Biochemist: The target is an AraC family transcriptional regulator from Bacillota.

Target sequence: MSFYHILEYIDSHSSEPLEVQELARLCHMSYSHFAKLFRENYGRSCKEYIKYIRLNKAQDLLVNSDLDIDYIAQETGFYDSSHFIRQYKSWRGITPKQERKFIVS

Starting nanobody, numbered sequentially rather than by an antibody scheme: QVQLQESGGGLVQAGGSLRLSCAVSGSISSIITMGWYRQAPGKQREFVASIFSFGSTSYRDSVKGRFTISRDNAKNTVYLQMNSLKPEDTAVYYCNAITRKNGPTWRLQMYWGQGTQVTVSS

A model of the two together, with the target as the first chain:
Amino acid sequence: MSFYHILEYIDSHSSEPLEVQELARLCHMSYSHFAKLFRENYGRSCKEYIKYIRLNKAQDLLVNSDLDIDYIAQETGFYDSSHFIRQYKSWRGITPKQERKFIVS
Amino acid sequence: QVQLQESGGGLVQAGGSLRLSCAVSGSISSIITMGWYRQAPGKQREFVASIFSFGSTSYRDSVKGRFTISRDNAKNTVYLQMNSLKPEDTAVYYCNAITRKNGPTWRLQMYWGQGTQVTVSS
Repeated sequence: MSFYHILEYIDSHSSEPLEVQELARLCHMSYSHFAKLFRENYGRSCKEYIKYIRLNKAQDLLVNSDLDIDYIAQETGFYDSSHFIRQYKSWRGITPKQERKFIVS
Repeated sequence: QVQLQESGGGLVQAGGSLRLSCAVSGSISSIITMGWYRQAPGKQREFVASIFSFGSTSYRDSVKGRFTISRDNAKNTVYLQMNSLKPEDTAVYYCNAITRKNGPTWRLQMYWGQGTQVTVSS
């Protein structure tokens, strides 16, 4: 797989386990070369980017549905609800539940 | 579905400053990351700076401490403040957005501005 398709791959597989070492292998690169190239092209580590993509998908589901928080965590590739809530709050400054209360349509 | 409109490029002497602006329109809520890239003649486009929605900033090592990326959410505008400019910073600067597409299949899209020339004379 071409390295320049990696964001599309991450996006379509974000609900599944994603190991950076496996992504590098898919691009026919060493881990070190992949990590360097990823940072040069996208400004952050691949692991940070995966987390950010998952959080954005979760926010989309929070805003556009009434799905349970537990279900959203699972569907967007988070380990469990507690981990999701902590990471969402760290990123957004508010919890998923609070996000729903502050939505303005 | 996102349009990017750059401004603020120009000619400046070494040691000077410029502020680039990127006005964003369209499906703004779908934006995950905004950034700046640059391309000098005969070279590949290279990363300069990025800012995540509700997130941190990141910079190319050679511009750290000299360049600052910021955004104004009320104006949907991303800025690149460039200080202590060097001739090596001469390039066409491109605004970039990475968005997610809402719909049955969630996916990322990359959008680019047309570029703005920055020329730093010695």

Structural biologist: All structures and binding effects here come from computed models of the complex, not from measurements.

Biochemist: Binder Ile98, in CDR3, grazes target Leu7, Tyr42 and Tyr49. Does Ile98Leu enhance binding?

Structural biologist: Yes, predicted binding improves, making this mutant the parent sequence. Leucine rests against target Leu7. Binder Ser30 gains a hydrogen bond to target Asp60, and binder Arg100 to target Asn56 and the Ile53 backbone. Leucine's different branching may help the loops settle.

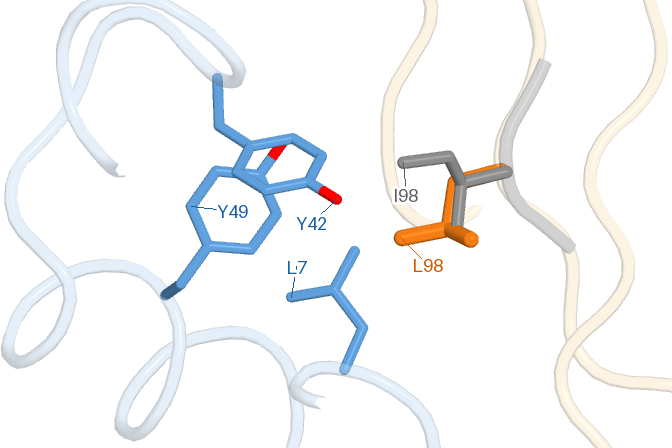
Ile98Leu near target Leu7, Tyr42 and Tyr49, with the old side chain gray, the new orange and target residues blue. In every panel, a dashed line is a polar contact in that particular model; the text goes by what most predictions agree on, which may be fewer bonds.

Biochemist: Arg100 in CDR3 also contacts target Lys57 and forms salt bridges with Asp11 and Asp60. Does Arg100Glu retain less affinity than the parent sequence?

Structural biologist: Yes, far less is predicted, and no reliable binding pose emerges. The two aspartates probably repel glutamate.

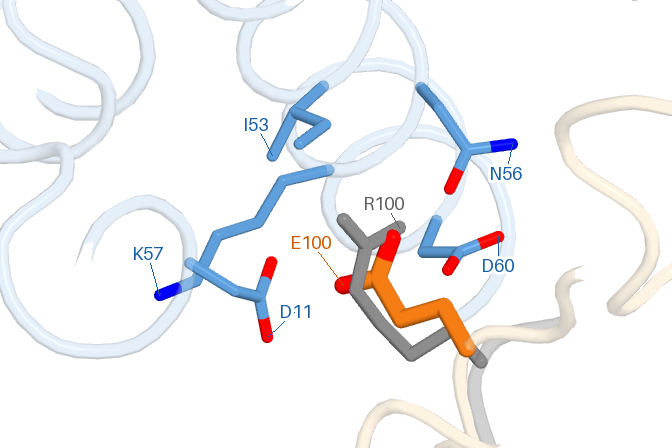
Arg100Glu overlaid on the parent pose, near target Asp11, Lys57 and Asp60.

Biochemist: Binder Leu98 touches target Leu7. How would Leu98Trp change the interaction?

Structural biologist: It would weaken it greatly in the model, leaving the binder's placement uncertain. Tryptophan is probably too bulky here.

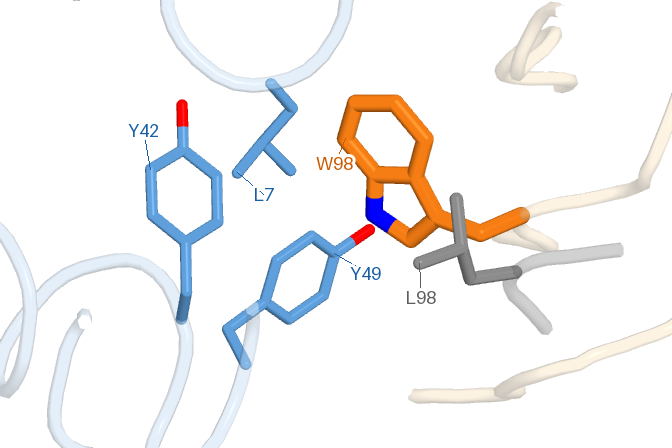
Leu98Trp near target Leu7, Tyr42 and Tyr49.

Biochemist: Phe54 in CDR2 lies against target Trp91 and Arg92. Does Phe54Asn reduce affinity?

Structural biologist: Yes, predicted affinity decreases. Asparagine still touches target Trp91 and hydrogen-bonds to its backbone, but leaves Arg92, while binder Ser30 loses its bond to target Asp60. Together, those losses may outweigh the new bond.

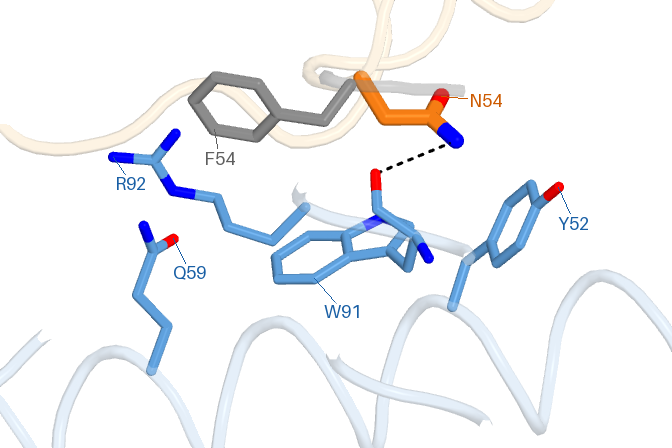
Phe54Asn near target Trp91 and Arg92.

Biochemist: In CDR2, Ser50 brushes target Tyr42 and Arg44, and Phe52 contacts target Arg44, Tyr49 and Tyr52. CDR3's Leu108 meets target Leu7 and Asp11. Is Ser50His + Phe52Val + Leu108Phe tighter, looser or the same?

Structural biologist: Much looser, by prediction, with no convincing complex. Crowding or lost aromatic packing could contribute, but the mutations cannot be separated.

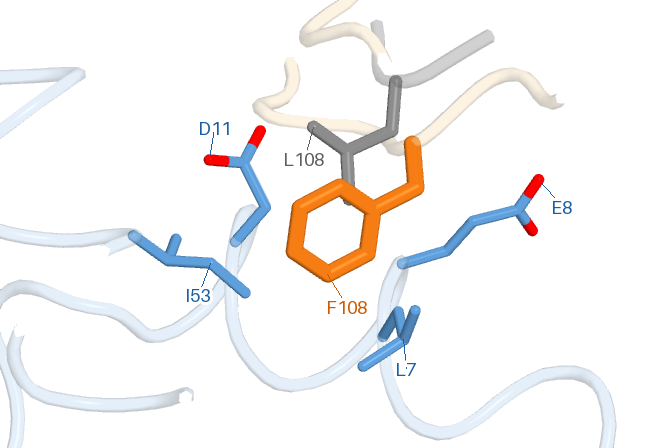
Leu108Phe overlaid on the parent pose, near target Leu7 and Asp11.

Biochemist: CDR2's Ser58 hydrogen-bonds to the target's Gly43 backbone and touches its Arg44; binder Arg100 bridges target Asp11 and Asp60. Would Ser58Leu + Arg100Ile strengthen the grip?

Structural biologist: No, the modelled grip weakens sharply, and docking is uncertain. Neither new side chain can hydrogen-bond, though which mutation matters is unclear.

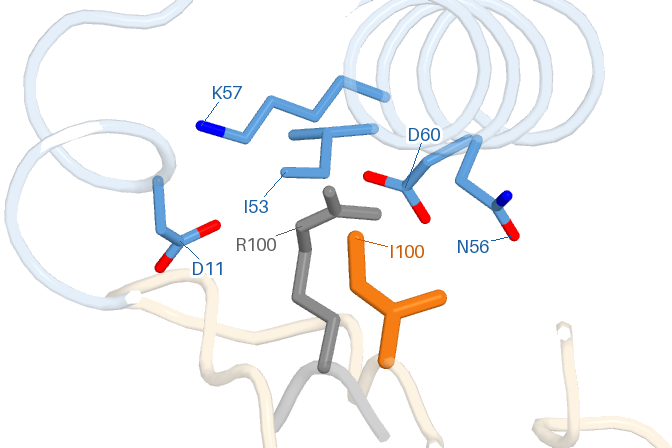
Arg100Ile near target Asp11, Asn56 and Asp60.

Biochemist: In CDR3, Asn102 skims target Asp60 and Asn64, and Trp106 leans on that same aspartate. Does Asn102Ser + Trp106Leu enhance binding?

Structural biologist: Yes, predicted binding improves, and both mutations join the parent sequence. Binder Ser102 has no consistent partner, but Leu106 nestles against target Lys57, Asp60 and Leu61, and binder Arg100 adds packing against target Asp60. Leucine may fit this helical surface better, although neither mutation is tested alone.

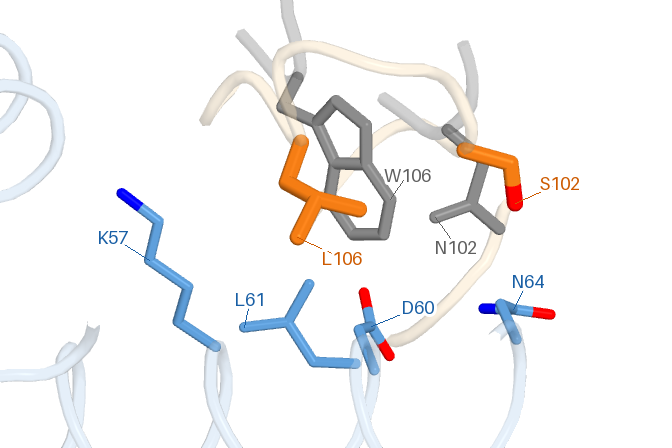
Asn102Ser + Trp106Leu near target Lys57, Asp60, Leu61 and Asn64.

Biochemist: Binder Phe54 covers target Trp91 and Arg92, and binder Leu106 has those new contacts. Does Phe54Asp + Leu106Tyr retain less affinity?

Structural biologist: No, computed affinity is about the same, so the parent sequence stays. The aspartate hydrogen-bonds to target Tyr52 and touches Trp91, to which binder Ser53 gains a bond. The new tyrosine only grazes target Asp11. Gains in CDR2 may offset lost CDR3 packing.

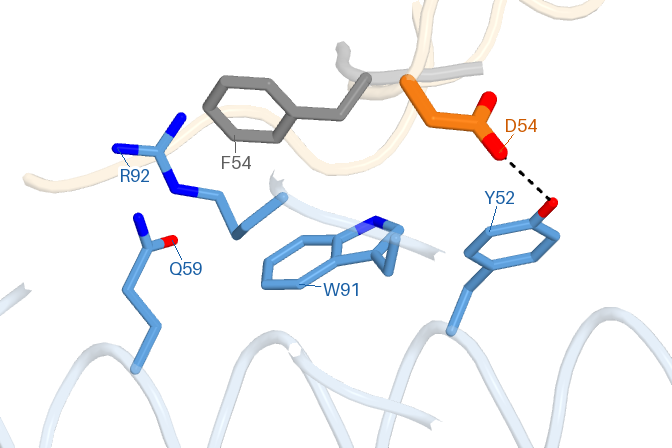
Phe54Asp near target Tyr52, Trp91 and Arg92.

Biochemist: CDR1's Thr33 touches target Tyr49; binder Arg100 pairs with target Asp11 and lies along Asn56, Lys57 and Asp60. How would Thr33Phe + Arg100Asn change the interaction?

Structural biologist: It would weaken it severely, by prediction, with no dependable pose. Phenylalanine may crowd the interface, or asparagine may be too short and polar to replace arginine's packing.

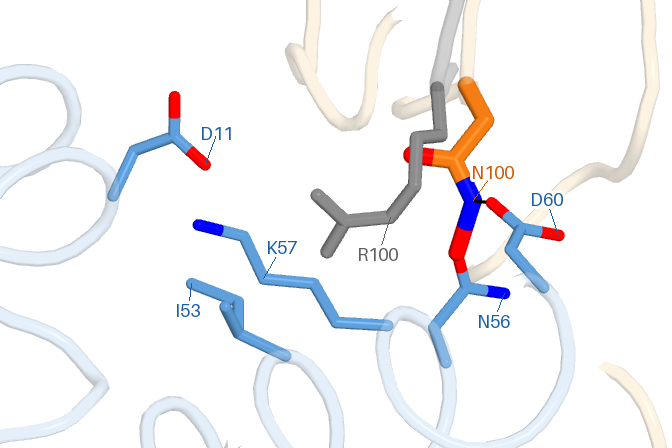
Arg100Asn near target Asp11, Asn56, Lys57 and Asp60.

Biochemist: Binder Phe52 contacts target Arg44, Glu48, Tyr49 and Tyr52. Does Phe52Leu reduce affinity?

Structural biologist: No, predicted affinity seems steady, and the parent sequence keeps phenylalanine. Leucine still reaches target Arg44 and Tyr52, perhaps enough packing here. Binder Ile32 gains target Ile53, while binder Arg100 loses packing against target Asp60 and approaches the like-charged Lys57.

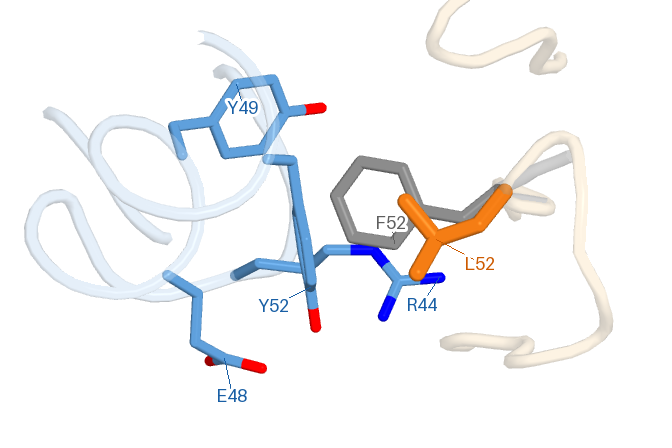
Phe52Leu near target Arg44, Glu48, Tyr49 and Tyr52.

Biochemist: CDR1's Ser29 hydrogen-bonds to target Asp60, binder Phe54 meets target Trp91 and Arg92, and binder Ser58 bonds to target Gly43. What is the verdict on Ser29Lys + Phe54Gln + Ser58Arg: tighter, looser or the same?

Structural biologist: Far looser in the model, which cannot place the binder reliably. Putting arginine beside target Arg44 may cause repulsion, but any of the three could contribute.

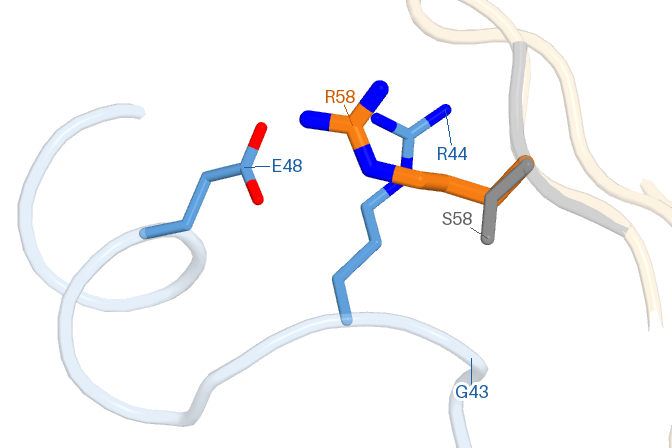
Ser58Arg overlaid on the parent pose, near target Gly43, Arg44 and Glu48.

Biochemist: Ser30 in CDR1 now hydrogen-bonds to target Asn56. Would Ser30Gln strengthen the grip?

Structural biologist: No, the predicted grip is much weaker. Yet glutamine bonds to target Asn56 and Gln59, while binder Arg100 loses its bond to that asparagine. These contacts don't explain so large a drop.

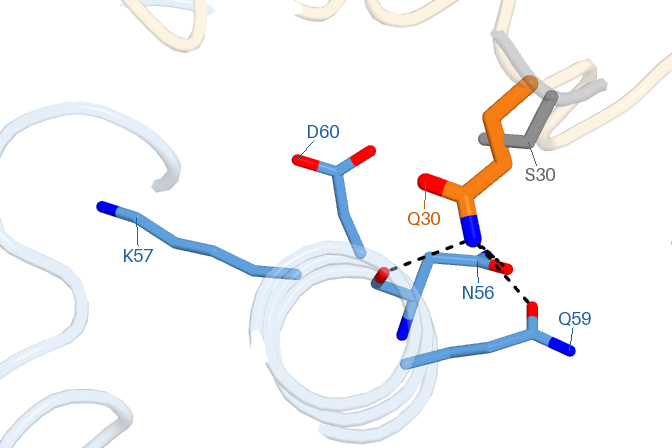
Ser30Gln near target Asn56 and Gln59.

Biochemist: Does Ser30Pro, replacing the same partner of target Asn56, enhance binding?

Structural biologist: No, it greatly reduces predicted binding, and no clear pose forms. Proline lacks the hydroxyl and may distort CDR1.

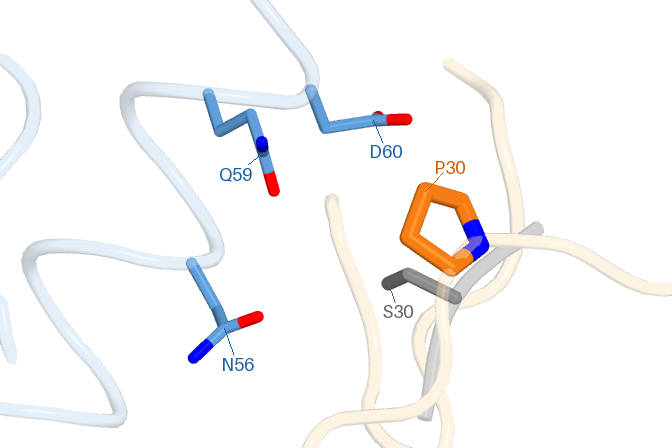
Ser30Pro near target Asn56, Gln59 and Asp60.

Biochemist: Binder Phe52 and Ser58 both touch target Arg44, with the serine also bonding to target Gly43. Does Phe52Pro + Ser58Tyr retain less affinity?

Structural biologist: Yes, much less is expected, and the complex is poorly defined. Proline could disturb CDR2's backbone, and tyrosine may not fit where serine does.

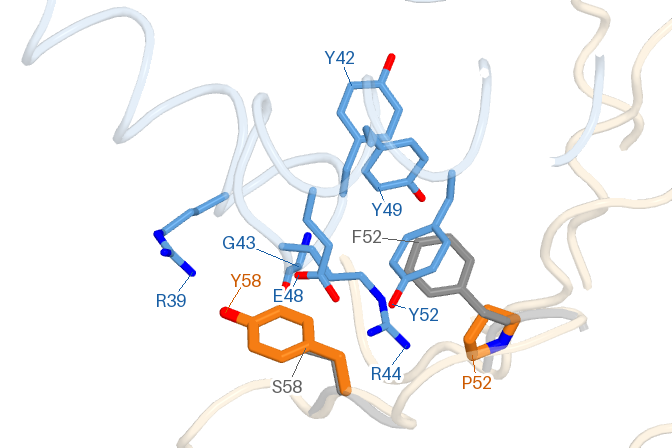
Phe52Pro + Ser58Tyr overlaid on the parent pose, near target Gly43, Arg44, Tyr49 and Tyr52.

Biochemist: Binder Ser29 bonds to target Asp60. How would Ser29Thr change the interaction?

Structural biologist: The prediction is that it likely wouldn't, so serine stays. Threonine merely brushes target Asp60 and Asn64, suggesting the hydrogen bond is dispensable.

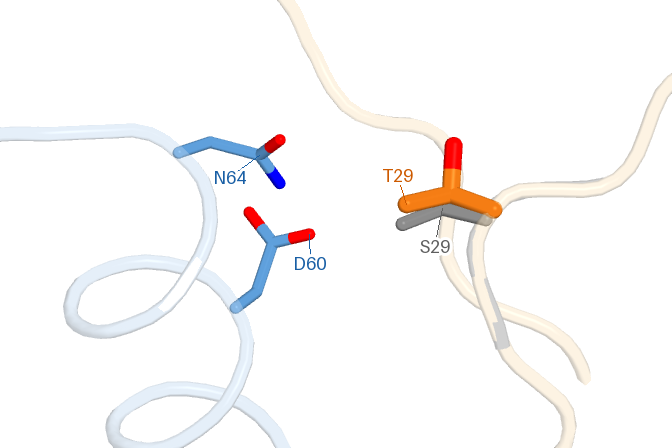
Ser29Thr near target Asp60 and Asn64.

Biochemist: Binder Leu108 sits against target Leu7, Asp11 and Ile53. Does Leu108Ile reduce affinity?

Structural biologist: No, predicted affinity increases, and the parent sequence takes this mutation. Isoleucine keeps target Leu7 and Asp11 and trades Ile53 for Glu8. Its shape may better suit the target's first helix.

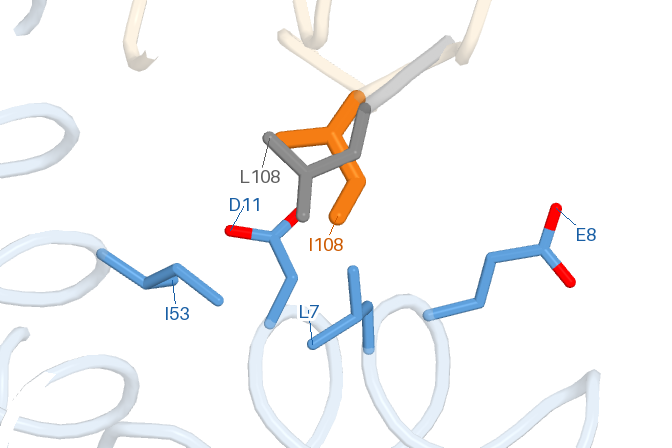
Leu108Ile near target Leu7, Glu8, Asp11 and Ile53.

Biochemist: Binder Thr33 now grazes target Tyr49, binder Arg100 bonds to target Asp11, Ile53 and Asn56, and CDR3's Gly103 has no regular partner. Is Thr33Ile + Arg100Leu + Gly103Trp tighter, looser or the same?

Structural biologist: Tighter, by prediction, and all three carry forward. Isoleucine meets target Tyr49 and Tyr52. Leucine gives up arginine's polar bonds but preserves packing along target Asn56, Lys57 and Asp60. Tryptophan reaches target Leu61 and Ser65, and its backbone bonds to Asp60.

The backbones of binder Ile32 and Ser53 gain bonds to target Tyr52, and binder Ser102 bonds to target Asp60. Binder Ser30, Leu98 and Ile108 lose interactions with target Asn56, Leu7 and Glu8, respectively. Broader hydrophobic contact plausibly outweighs the losses, though the credit belongs to the combination.

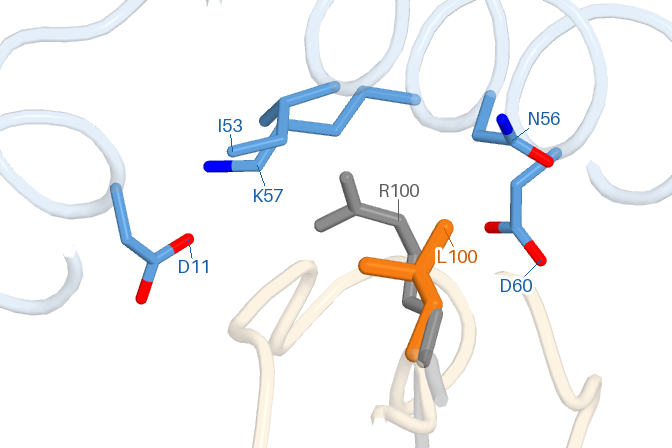
Arg100Leu near target Asn56, Lys57 and Asp60.

Biochemist: Binder Phe52 contacts target Arg44, Tyr49 and Tyr52, while binder Ser102 and Trp103 both hold target Asp60. Would Phe52Trp + Ser102Thr + Trp103Gly strengthen the grip?

Structural biologist: No, the computed grip weakens greatly. Binder Trp52 keeps target Arg44 and Tyr52, but both it and binder Ile33 miss target Tyr49. Threonine scarcely reaches target Asp60, and glycine makes no lasting contact. Losses on both patches probably add up.

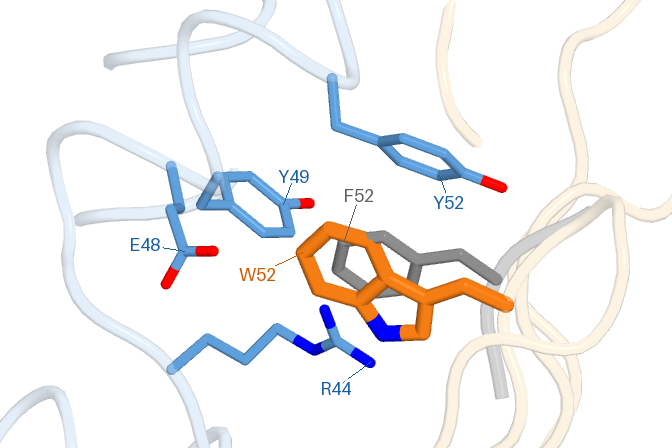
Phe52Trp near target Arg44, Tyr49 and Tyr52.

Biochemist: Binder Ser58 bonds to target Gly43, and CDR3's Arg107 forms a salt bridge with target Asp11 and touches Ser12. Does Ser58Tyr + Arg107Tyr enhance binding?

Structural biologist: No, predicted binding falls steeply, without a trustworthy pose. Added bulk at 58, the lost charge at 107, or both may be responsible.

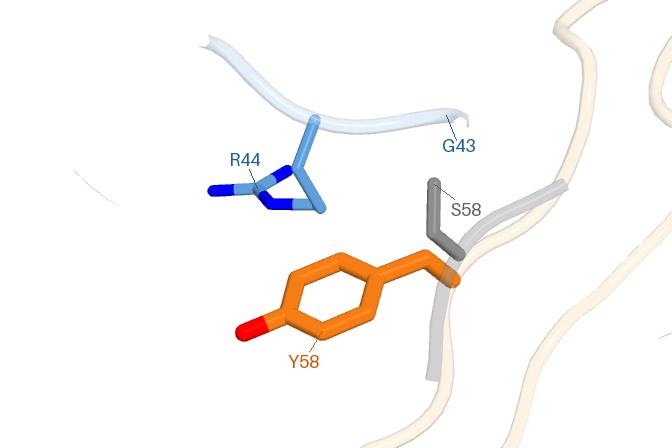
Ser58Tyr near target Gly43 and Arg44.

Biochemist: Which design comes out best overall?

Structural biologist: The one carrying Thr33Ile + Ile98Leu + Arg100Leu + Asn102Ser + Gly103Trp + Trp106Leu + Leu108Ile. Its predicted binding is far better than the starting nanobody's, and its interface is confidently modelled.

Final sequence: QVQLQESGGGLVQAGGSLRLSCAVSGSISSIIIMGWYRQAPGKQREFVASIFSFGSTSYRDSVKGRFTISRDNAKNTVYLQMNSLKPEDTAVYYCNALTLKSWPTLRIQMYWGQGTQVTVSS

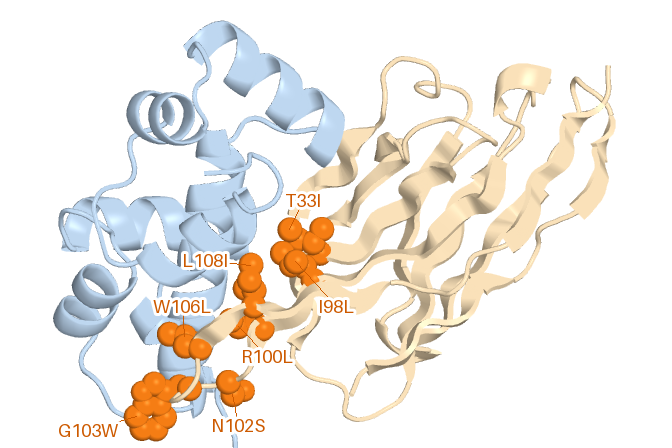
The final complex, with the target pale blue, the binder pale orange and side chains that differ from the start as orange spheres.

Biochemist: What does this target want from a binder?

Structural biologist: The predictions favor hydrophobic packing along its helices. That means binder Ile33 against target Tyr49 and Tyr52, and binder Leu100, Trp103 and Leu106 along the target stretch from Asn56 to Ser65, though these all arrive in combinations. Leucine at 98 and isoleucine at 108 each help alone, so shape appears to matter even at equal size. Binder position 52 accepts phenylalanine or leucine, and 54 prefers phenylalanine to asparagine beside target Trp91.

Around that packing, the favored design keeps small hydrogen-bonding serines at 58 and 102, facing target Gly43 and Asp60, and arginine at 107, facing target Asp11. The predictions argue against glutamate at 100, tryptophan at 98, and glutamine or proline at 30. Larger residues at 58 also look risky, although they only ever appear alongside other mutations.